# Side chains at a minibinder interface with 5-formyltetrahydrofolate cyclo-ligase

The target is 5-formyltetrahydrofolate cyclo-ligase from Bacillaceae: MVTKRDIRDEVSGKLESMSDEEWRGWSKEIAKHLISSSLWKRAEVLALTISRGKEVDTYFLIETAWKQGKKVVVPRTNFKNREMAFYELTSFDQLEDGPYNLKEPNLRRCSAIDPKKIELVIVPGLAFDKNGSRLGFGGGFYDRFLPQTKAQRIALAFPCQIVPLVPTEPHDCLIDHIINPDGFLS

The starting design is a minibinder of 70 residues: MRLTPEEREAAIAAAKAAFRERLYRIGPEHYEALLADMQRFRRENPELWTDEHADLLRTLQRKIERHRRR

The two are predicted to dock like this:
């Protein structure tokens, strides 16, 4: 019986061990698969995270979306009530250092967006399984947010983040598509 | 203690969620800052410190030790 804690510890350790070269190369392959997909091509309003640490790199995805005339929205979190809101980002200069080493949109420079306008959301997580279950970092932010939108839910995952089974709870949201360096999982 | 029972439970849950999110999402370069934050929270709010917070602290300490050995 593998617990959520066991998976978090194992996967976080593997992510910490990944070389910068592997991180960069795999992030590029994942981005290539996403950008070439019909999901990406059809979406005009995209929610992405600002990646940090050994998360799949999202900076290139954000730049590509801008070059293609797409609207990029990014989250700002309130850890006290575990809520998120999304704001349009048109330049990385609109980001500021938030609490807990987060890069967040500067509210004086960014406009909030109605979650119902979001067509595709890149959902961060620590681990995923082939059934679309997601193990988050433990804060529950996206599980609270995702019901507010009809967006397609896409996870970007390195090989070590795909596990045989993620234990689920009644309120855990499912992911529609998972992309690893080899492509969309089936 | 000036919190209602409901406010107390919310504060416990919020701190736990924030520490867990940070523990599993930040890189090793931020572990010492997280450690200091957790230790300060415990000192300033002993009535809000639970066994789950203690488990997160022990996990962080193991990560710090493992990283130093590299």
């Amino acid at each position: 019986m593998v617990t959520k804690r066991d998976i978090r510890d194992e996967v976080s350790g593997k992510l910490e061990s990944m070389s910068d070269e592997e991180w960069r190369g795999w992030s590029k392959e994942i981005a290539k698969h996403l950008i070439s997909s019909s999901l990406w091509k059809r979406a005009e309003v995209l929610a992405l995270t600002i990646s940090r640490g050994k998360e799949v790199d999202t900076y290139f995805l954000i730049e590509t979306a801008w070059k293609q005339g797409k609207k990029v929205v990014v989250p700002r979190t309130n850890f006290k009530n575990r809520e998120m809101a999304f704001y349009e980002l048109t330049s990385f200069d609109q980001l500021e250092d938030g609490p807990y080493n987060l890069k967040e949109p500067n509210l004086r420079r960014c406009s909030a967006i109605d979650p119902k306008k979001i067509e595709l959301v890149i959902v961060p997580g620590l681990a995923f399984d082939k059934n679309g279950s997601r193990l988050g970092f433990g804060g529950g932010f996206y599980d609270r947010f995702l019901p507010q939108t009809k967006a397609q839910r896409i996870a970007l995952a390195f090989p070590c983040q795909i596990v045989p089974l993620v234990p689920t709870e009644p309120h855990d949201c499912l992911i529609d598509h998972i992309i690893n360096p080899d492509g969309f999982l089936s | 203690m000036r919190l209602t029972p409901e406010e107390r439970e919310a504060a416990i849950a919020a701190a736990k969620a924030a520490f867990r999110e940070r523990l599993y999402r930040i890189g090793p370069e931020h572990y010492e800052a997280l450690l200091a934050d957790m230790q300060r929270f415990r000192r300033e709010n002993p009535e809000l410190w639970t066994d789950e917070h203690a488990d997160l602290l022990r996990t962080l300490q193991r990560k710090i030790e493992r990283h130093r050995r590299r």

Much of the site is built from target loops, which present the aromatic residues F79, Y100 and F137, the glycines G138 to G140, and the charged R52 and E55. A helical stretch of the target adds R5, R8, D9, S12 and E16. Binder helix 1 makes most of the contacts, supported by helices 2 and 3.

All structures and binding effects described here come from computation, not from experiment. Each design is compared with the parent sequence, meaning the best one up to that point.

## Around target Y100 and the helical stretch

The first design combines R22P with Y31R, and computed binding goes up sharply. In helix 1, proline rests against target Y100 as arginine did. In helix 2, a hydrogen bond to target E16 becomes a salt bridge. Nearby, binder R25 gains contact with target L102 and a hydrogen bond to the target I50 backbone, while binder I26 meets target Y100. Charge pairing or a reseated helix 1 could be responsible, but the contributions cannot be separated. Both substitutions enter the parent sequence.

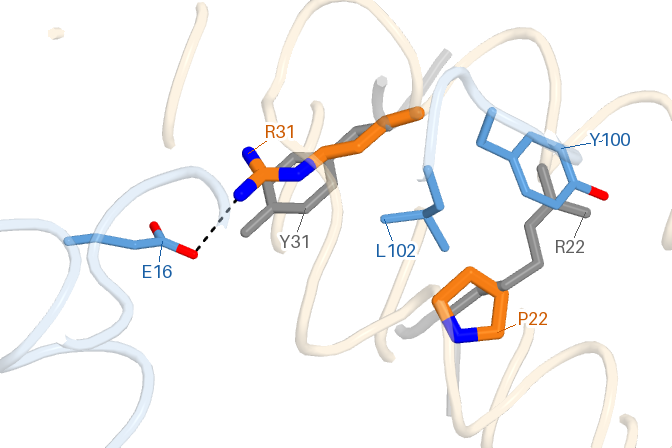
R22P and Y31R with target E16, Y100 and L102, showing old side chains in gray, new ones in orange and target residues in blue. Each close-up shows one of several predicted models, with close polar atoms joined by dashes; the text goes by what most predictions agree on, which may be fewer bonds.

D55E, in helix 3, is predicted to be neutral. Aspartate only grazes target R5, whereas the longer glutamate lies against it and forms a salt bridge. The cost of ordering and desolvating flexible side chains may cancel the attraction. The parent sequence keeps D55.

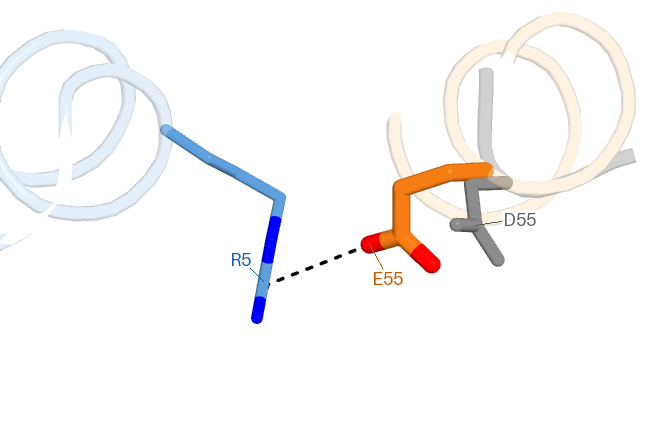
D55E beside target R5.

With I26Q and T59W together, the modelled interface deteriorates severely. Binder I26, in the loop after helix 1, contacts target Y100 and L102, while T59 in helix 3 just reaches target R5 and D9. The variant cannot be placed reliably, so its contacts are unknown. Either a polar group at a hydrophobic contact or added bulk on helix 3 could be the cause. Neither substitution is kept.

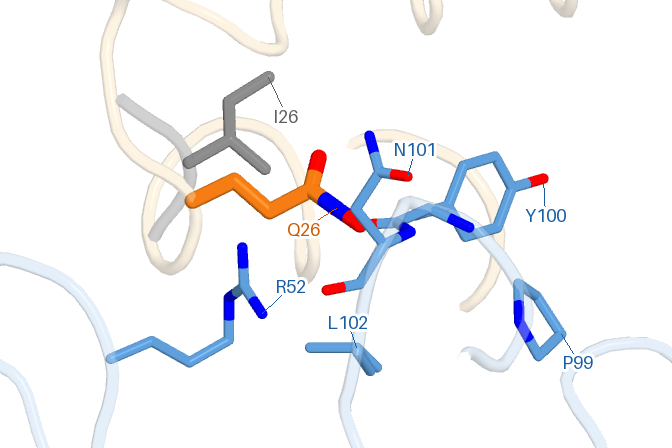
I26Q among target R52, P99, Y100, N101 and L102.

The predicted effect of L34F, in helix 2, is negative. Both side chains touch target Y100, but with phenylalanine present, binder Y24 loses its packing with target S12 and F137, and binder I26 leaves target L102. The larger ring may nudge the whole binder out of position, and L34 stays.

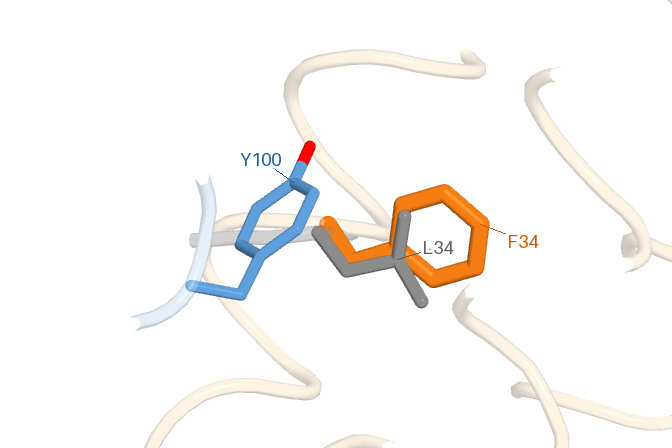
L34F next to target Y100.

R31W leaves computed binding about where it was. The salt bridge to target E16 gives way to packing against the same residue, and binder E21 gains a hydrogen bond to the backbone of target G139. A positive charge therefore seems dispensable at position 31, perhaps because the new contacts compensate. The parent sequence retains arginine.

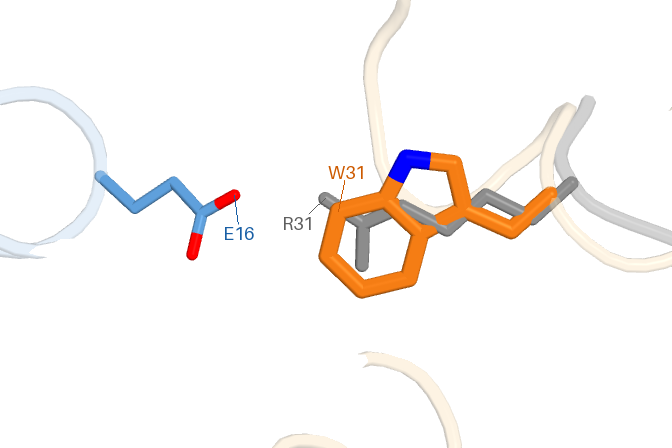
R31W alongside target E16.

## The target's aromatic residues and glycine-rich loop

Pairing A17L with Y24Q in helix 1 is predicted to be strongly deleterious. In the parent sequence, A17 lightly brushes target F79, R82 and G139. Binder Y24 lies against target R8, S12, L126 and F137 and hydrogen bonds to target D9. No dependable binding mode emerges for the variant. Leucine may crowd its neighbours, or glutamine may fail to replace the broad ring surface. Both are discarded.

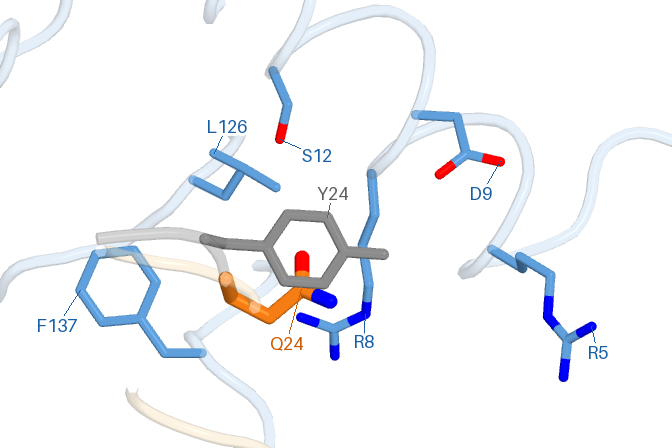
Y24Q with target R5, R8, D9, S12, L126 and F137.

Computed binding goes down with L34I. Isoleucine preserves the contact with target Y100, yet binder R25 parts from target L102 and binder K63 loses its salt bridge to target E16. Since phenylalanine also disturbs contacts elsewhere, the particular shape of leucine probably helps position helix 2. Hydrophobicity alone appears insufficient, and L34 remains.

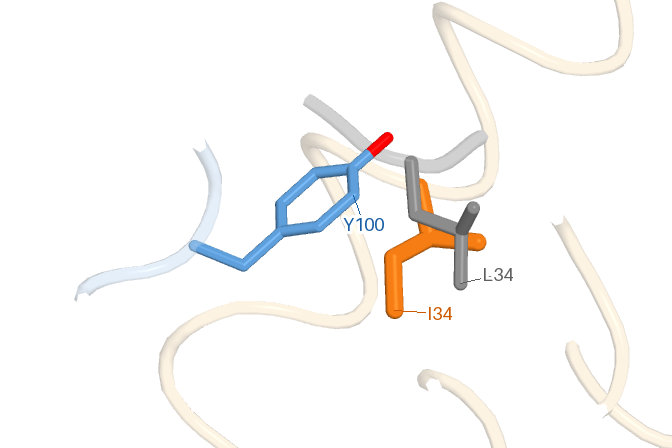
L34I against target Y100.

The modelled interface improves with R20S, in helix 1. Arginine touches target F137 and G138 but holds its positive charge near target R8. Serine keeps the G138 contact and hydrogen bonds to the F137 backbone, while binder E21 settles against target G139 and bonds to its backbone. Glycines leave the main chain accessible, so a small polar residue plausibly allows a close approach while also removing the repulsion. S20 joins the parent sequence.

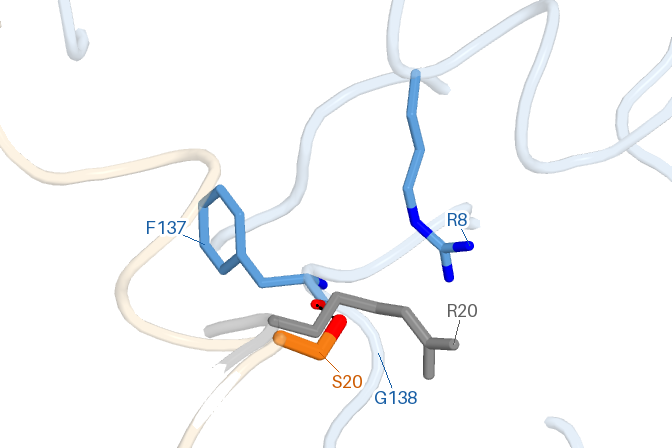
R20S near target R8, F137 and G138.

Y24R has a large negative predicted effect. Tyrosine contacts target R8, S12, L126 and F137. Of these, arginine keeps only R8 and F137, and although it hydrogen bonds to the F137 backbone, it sets a positive charge beside R8. Binder K63 also loses its hydrogen bond to target S12. This single substitution suggests that the partly hydrophobic patch suits an uncharged ring, and Y24 is retained.

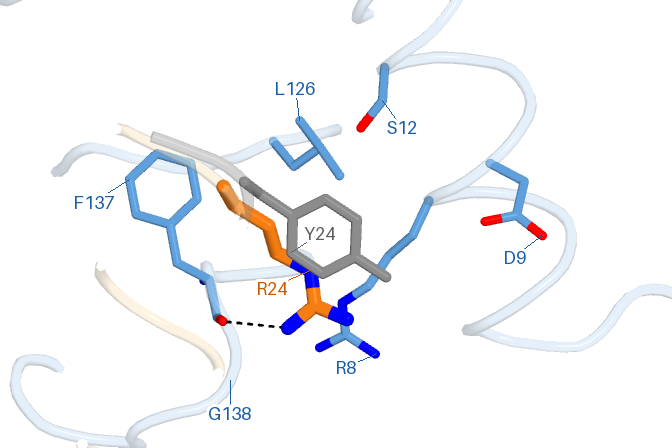
Y24R amid target R8, D9, S12, L126, F137 and G138.

For A14S, earlier in helix 1, the predicted effect is negligible. Serine touches target K80 just as alanine does and adds a hydrogen bond to the backbone of target F79. That bond may merely replace one to water, giving little net benefit. The parent sequence keeps A14.

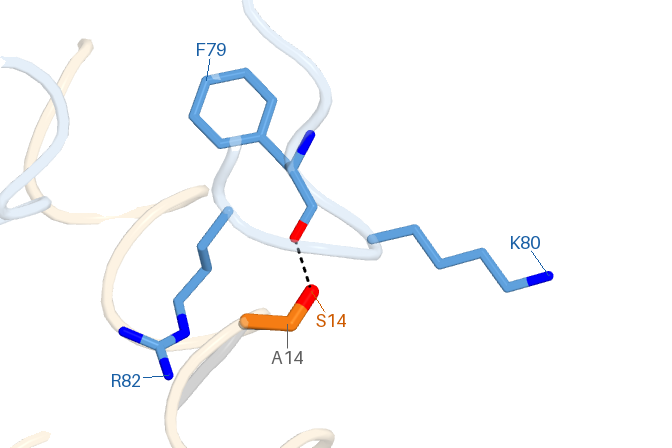
A14S with target F79, K80 and R82.

P22W is predicted to be beneficial. Proline contacts only target Y100, whereas tryptophan spans target F79, P99 and Y100. Binder A17 also comes against target G139, although binder I26 loses target L102. The broad indole likely helps by covering a cluster of ring-shaped side chains that proline is too small to bridge. W22 is carried forward.

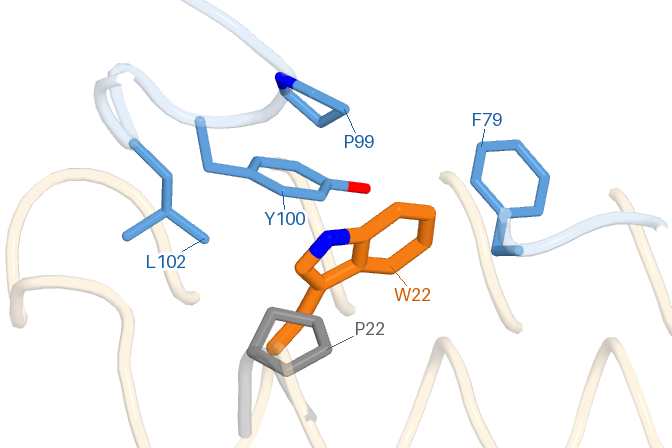
P22W among target F79, P99, Y100 and L102.

When S20E is introduced, computed binding goes down. Glutamate still touches target G138 and forms salt bridges with target R5 and R8, but the hydrogen bond to the target F137 backbone disappears. Contacts shift elsewhere too. Binder W22, Y24 and P28 gain packing with target L102, D9 and E16, respectively, while binder A13 and A17 lose target R82 and F141, and binder R25 loses its bond to target I50. With both arginine and glutamate ranking below serine, a close fit seems to matter more here than complementary charge. S20 stays.

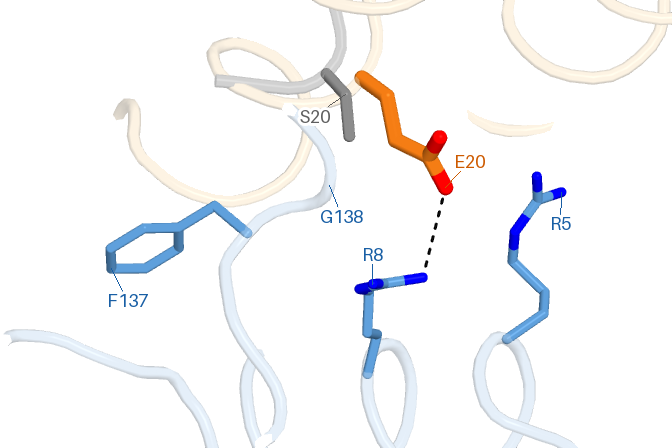
S20E with target R5, R8, F137 and G138.

## Binder helix 2 and the C-terminal tail

H30I makes the modelled interface deteriorate markedly. Histidine, in helix 2, sits against target Y100 and N101, and the isoleucine variant has no trustworthy placement on the target. A flat, polar ring may suit this surface better than a branched hydrocarbon, though there are no new contacts to confirm that reading. H30 is kept.

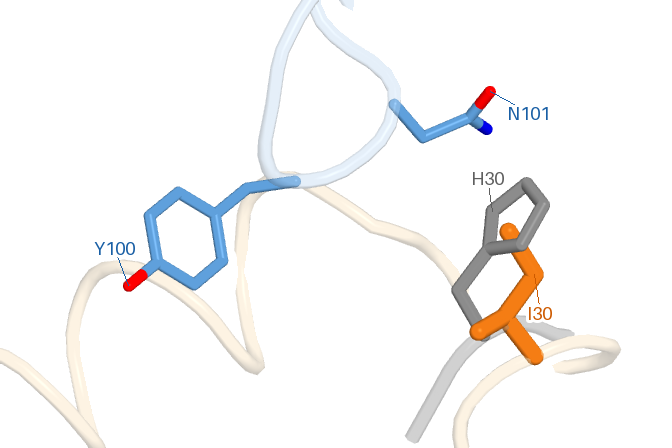
H30I beside target Y100 and N101.

Combining D37L with R70N sends computed binding far down. Binder D37, in helix 2, hydrogen bonds to target Y100, while the terminal R70 scarcely reaches target E16 and S17. How the variant would sit is uncertain. Leucine's side chain cannot hydrogen bond, and asparagine removes a positive charge near an acidic residue, so either could contribute. The parent sequence takes neither.

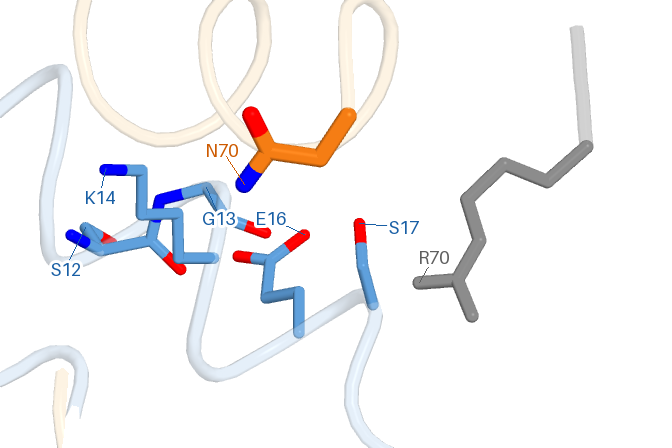
R70N near target S12, G13, K14, E16 and S17, with the variant superimposed on the pose of the parent sequence.

## From target F137 to the flanking Y100 and E16

The design carrying E21L and I26R is predicted to be highly deleterious. Binder E21 contacts target F137, G139 and F141 and hydrogen bonds to the G139 backbone. Leucine keeps F137 but otherwise shifts to target F79 and L102. At position 26, arginine maintains the contact with target Y100 while bringing a positive charge near target R52. Despite some new packing elsewhere, binder W22 loses target F79 and P99, and binder R25 loses its bond to target I50. Lost anchoring and repulsion are both plausible causes, and neither substitution is adopted.

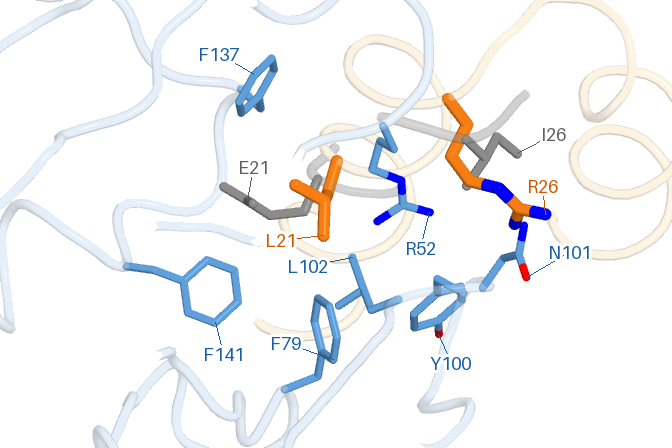
E21L and I26R with target R52, F79, Y100, L102, F137 and F141.

With D37H and K63R, computed binding is essentially unchanged. Histidine preserves the hydrogen bond that aspartate makes to target Y100. In helix 3, arginine preserves the salt bridge to target E16, though not lysine's hydrogen bond to target S12. Each replacement seems to fill much the same chemical role as the original, and the parent sequence stands.

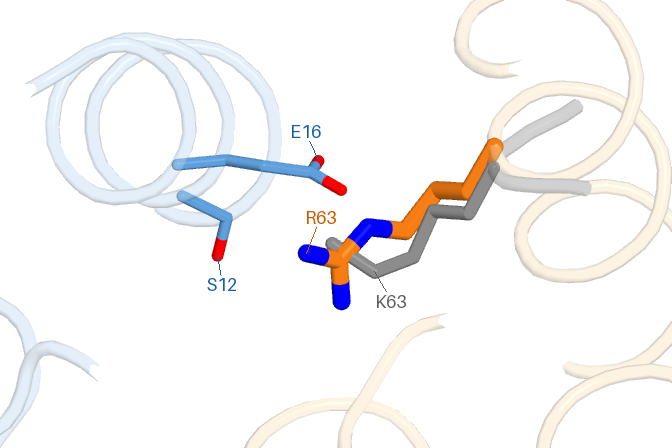
K63R next to target S12 and E16.

A17L together with Y24L has a strongly negative predicted effect. Binder A17 now fits against target R82, G139 and F141, and binder Y24 against target R8, L126 and F137. The variant finds no reliable orientation. Leucine may be too large for the first site or a poor match for the flat ring at the second. Because A17L appears only alongside a substitution of Y24, its own effect is unresolved. Neither is kept.

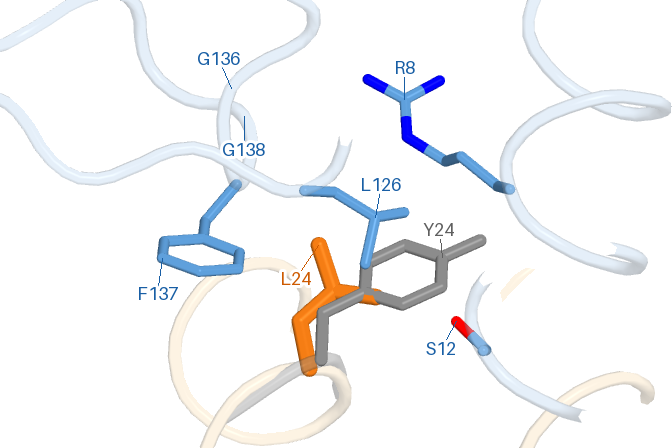
Y24L among target R8, S12, L126, G136, F137 and G138.

## The interface as a whole

The best design overall carries R20S, R22W (by way of proline) and Y31R. Its computed binding is far above that of the start, and its interface is predicted with confidence.

Its sequence is: MRLTPEEREAAIAAAKAAFSEWLYRIGPEHREALLADMQRFRRENPELWTDEHADLLRTLQRKIERHRRR

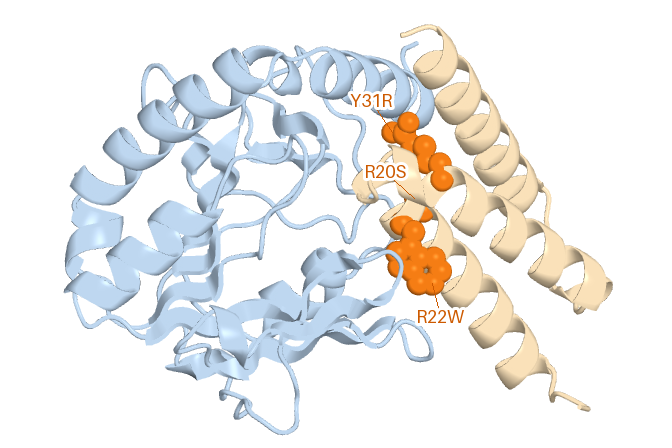
The whole final complex, with the target in pale blue, the binder in pale orange and side chains that differ from the start as orange spheres.

The predictions favor a binder whose helix 1 fits closely against the target's glycine-rich loop and covers the aromatic residues around it. They prefer a small hydrogen-bonding residue at position 20, tryptophan at 22 across target F79, P99 and Y100, and tyrosine at 24 against target R8, L126 and F137. Binder E21 and R25 add hydrogen bonds to the target backbone, and R25 pairs with target E55.

Around target Y100, the favored arrangement uses binder I26, H30 and L34, with a hydrogen-bonding side chain at 37. The polar flank appears more tolerant, accepting arginine or tryptophan at binder position 31, either acid at 55, and lysine or arginine at 63.

The predictions argue against positive charge near target R8 and possibly R52, long charged side chains at binder position 20, loss of the rings at 24 and 30, and reshaping the leucine at 34. They favor preserving the surrounding fit over simply adding a salt bridge or hydrogen bond.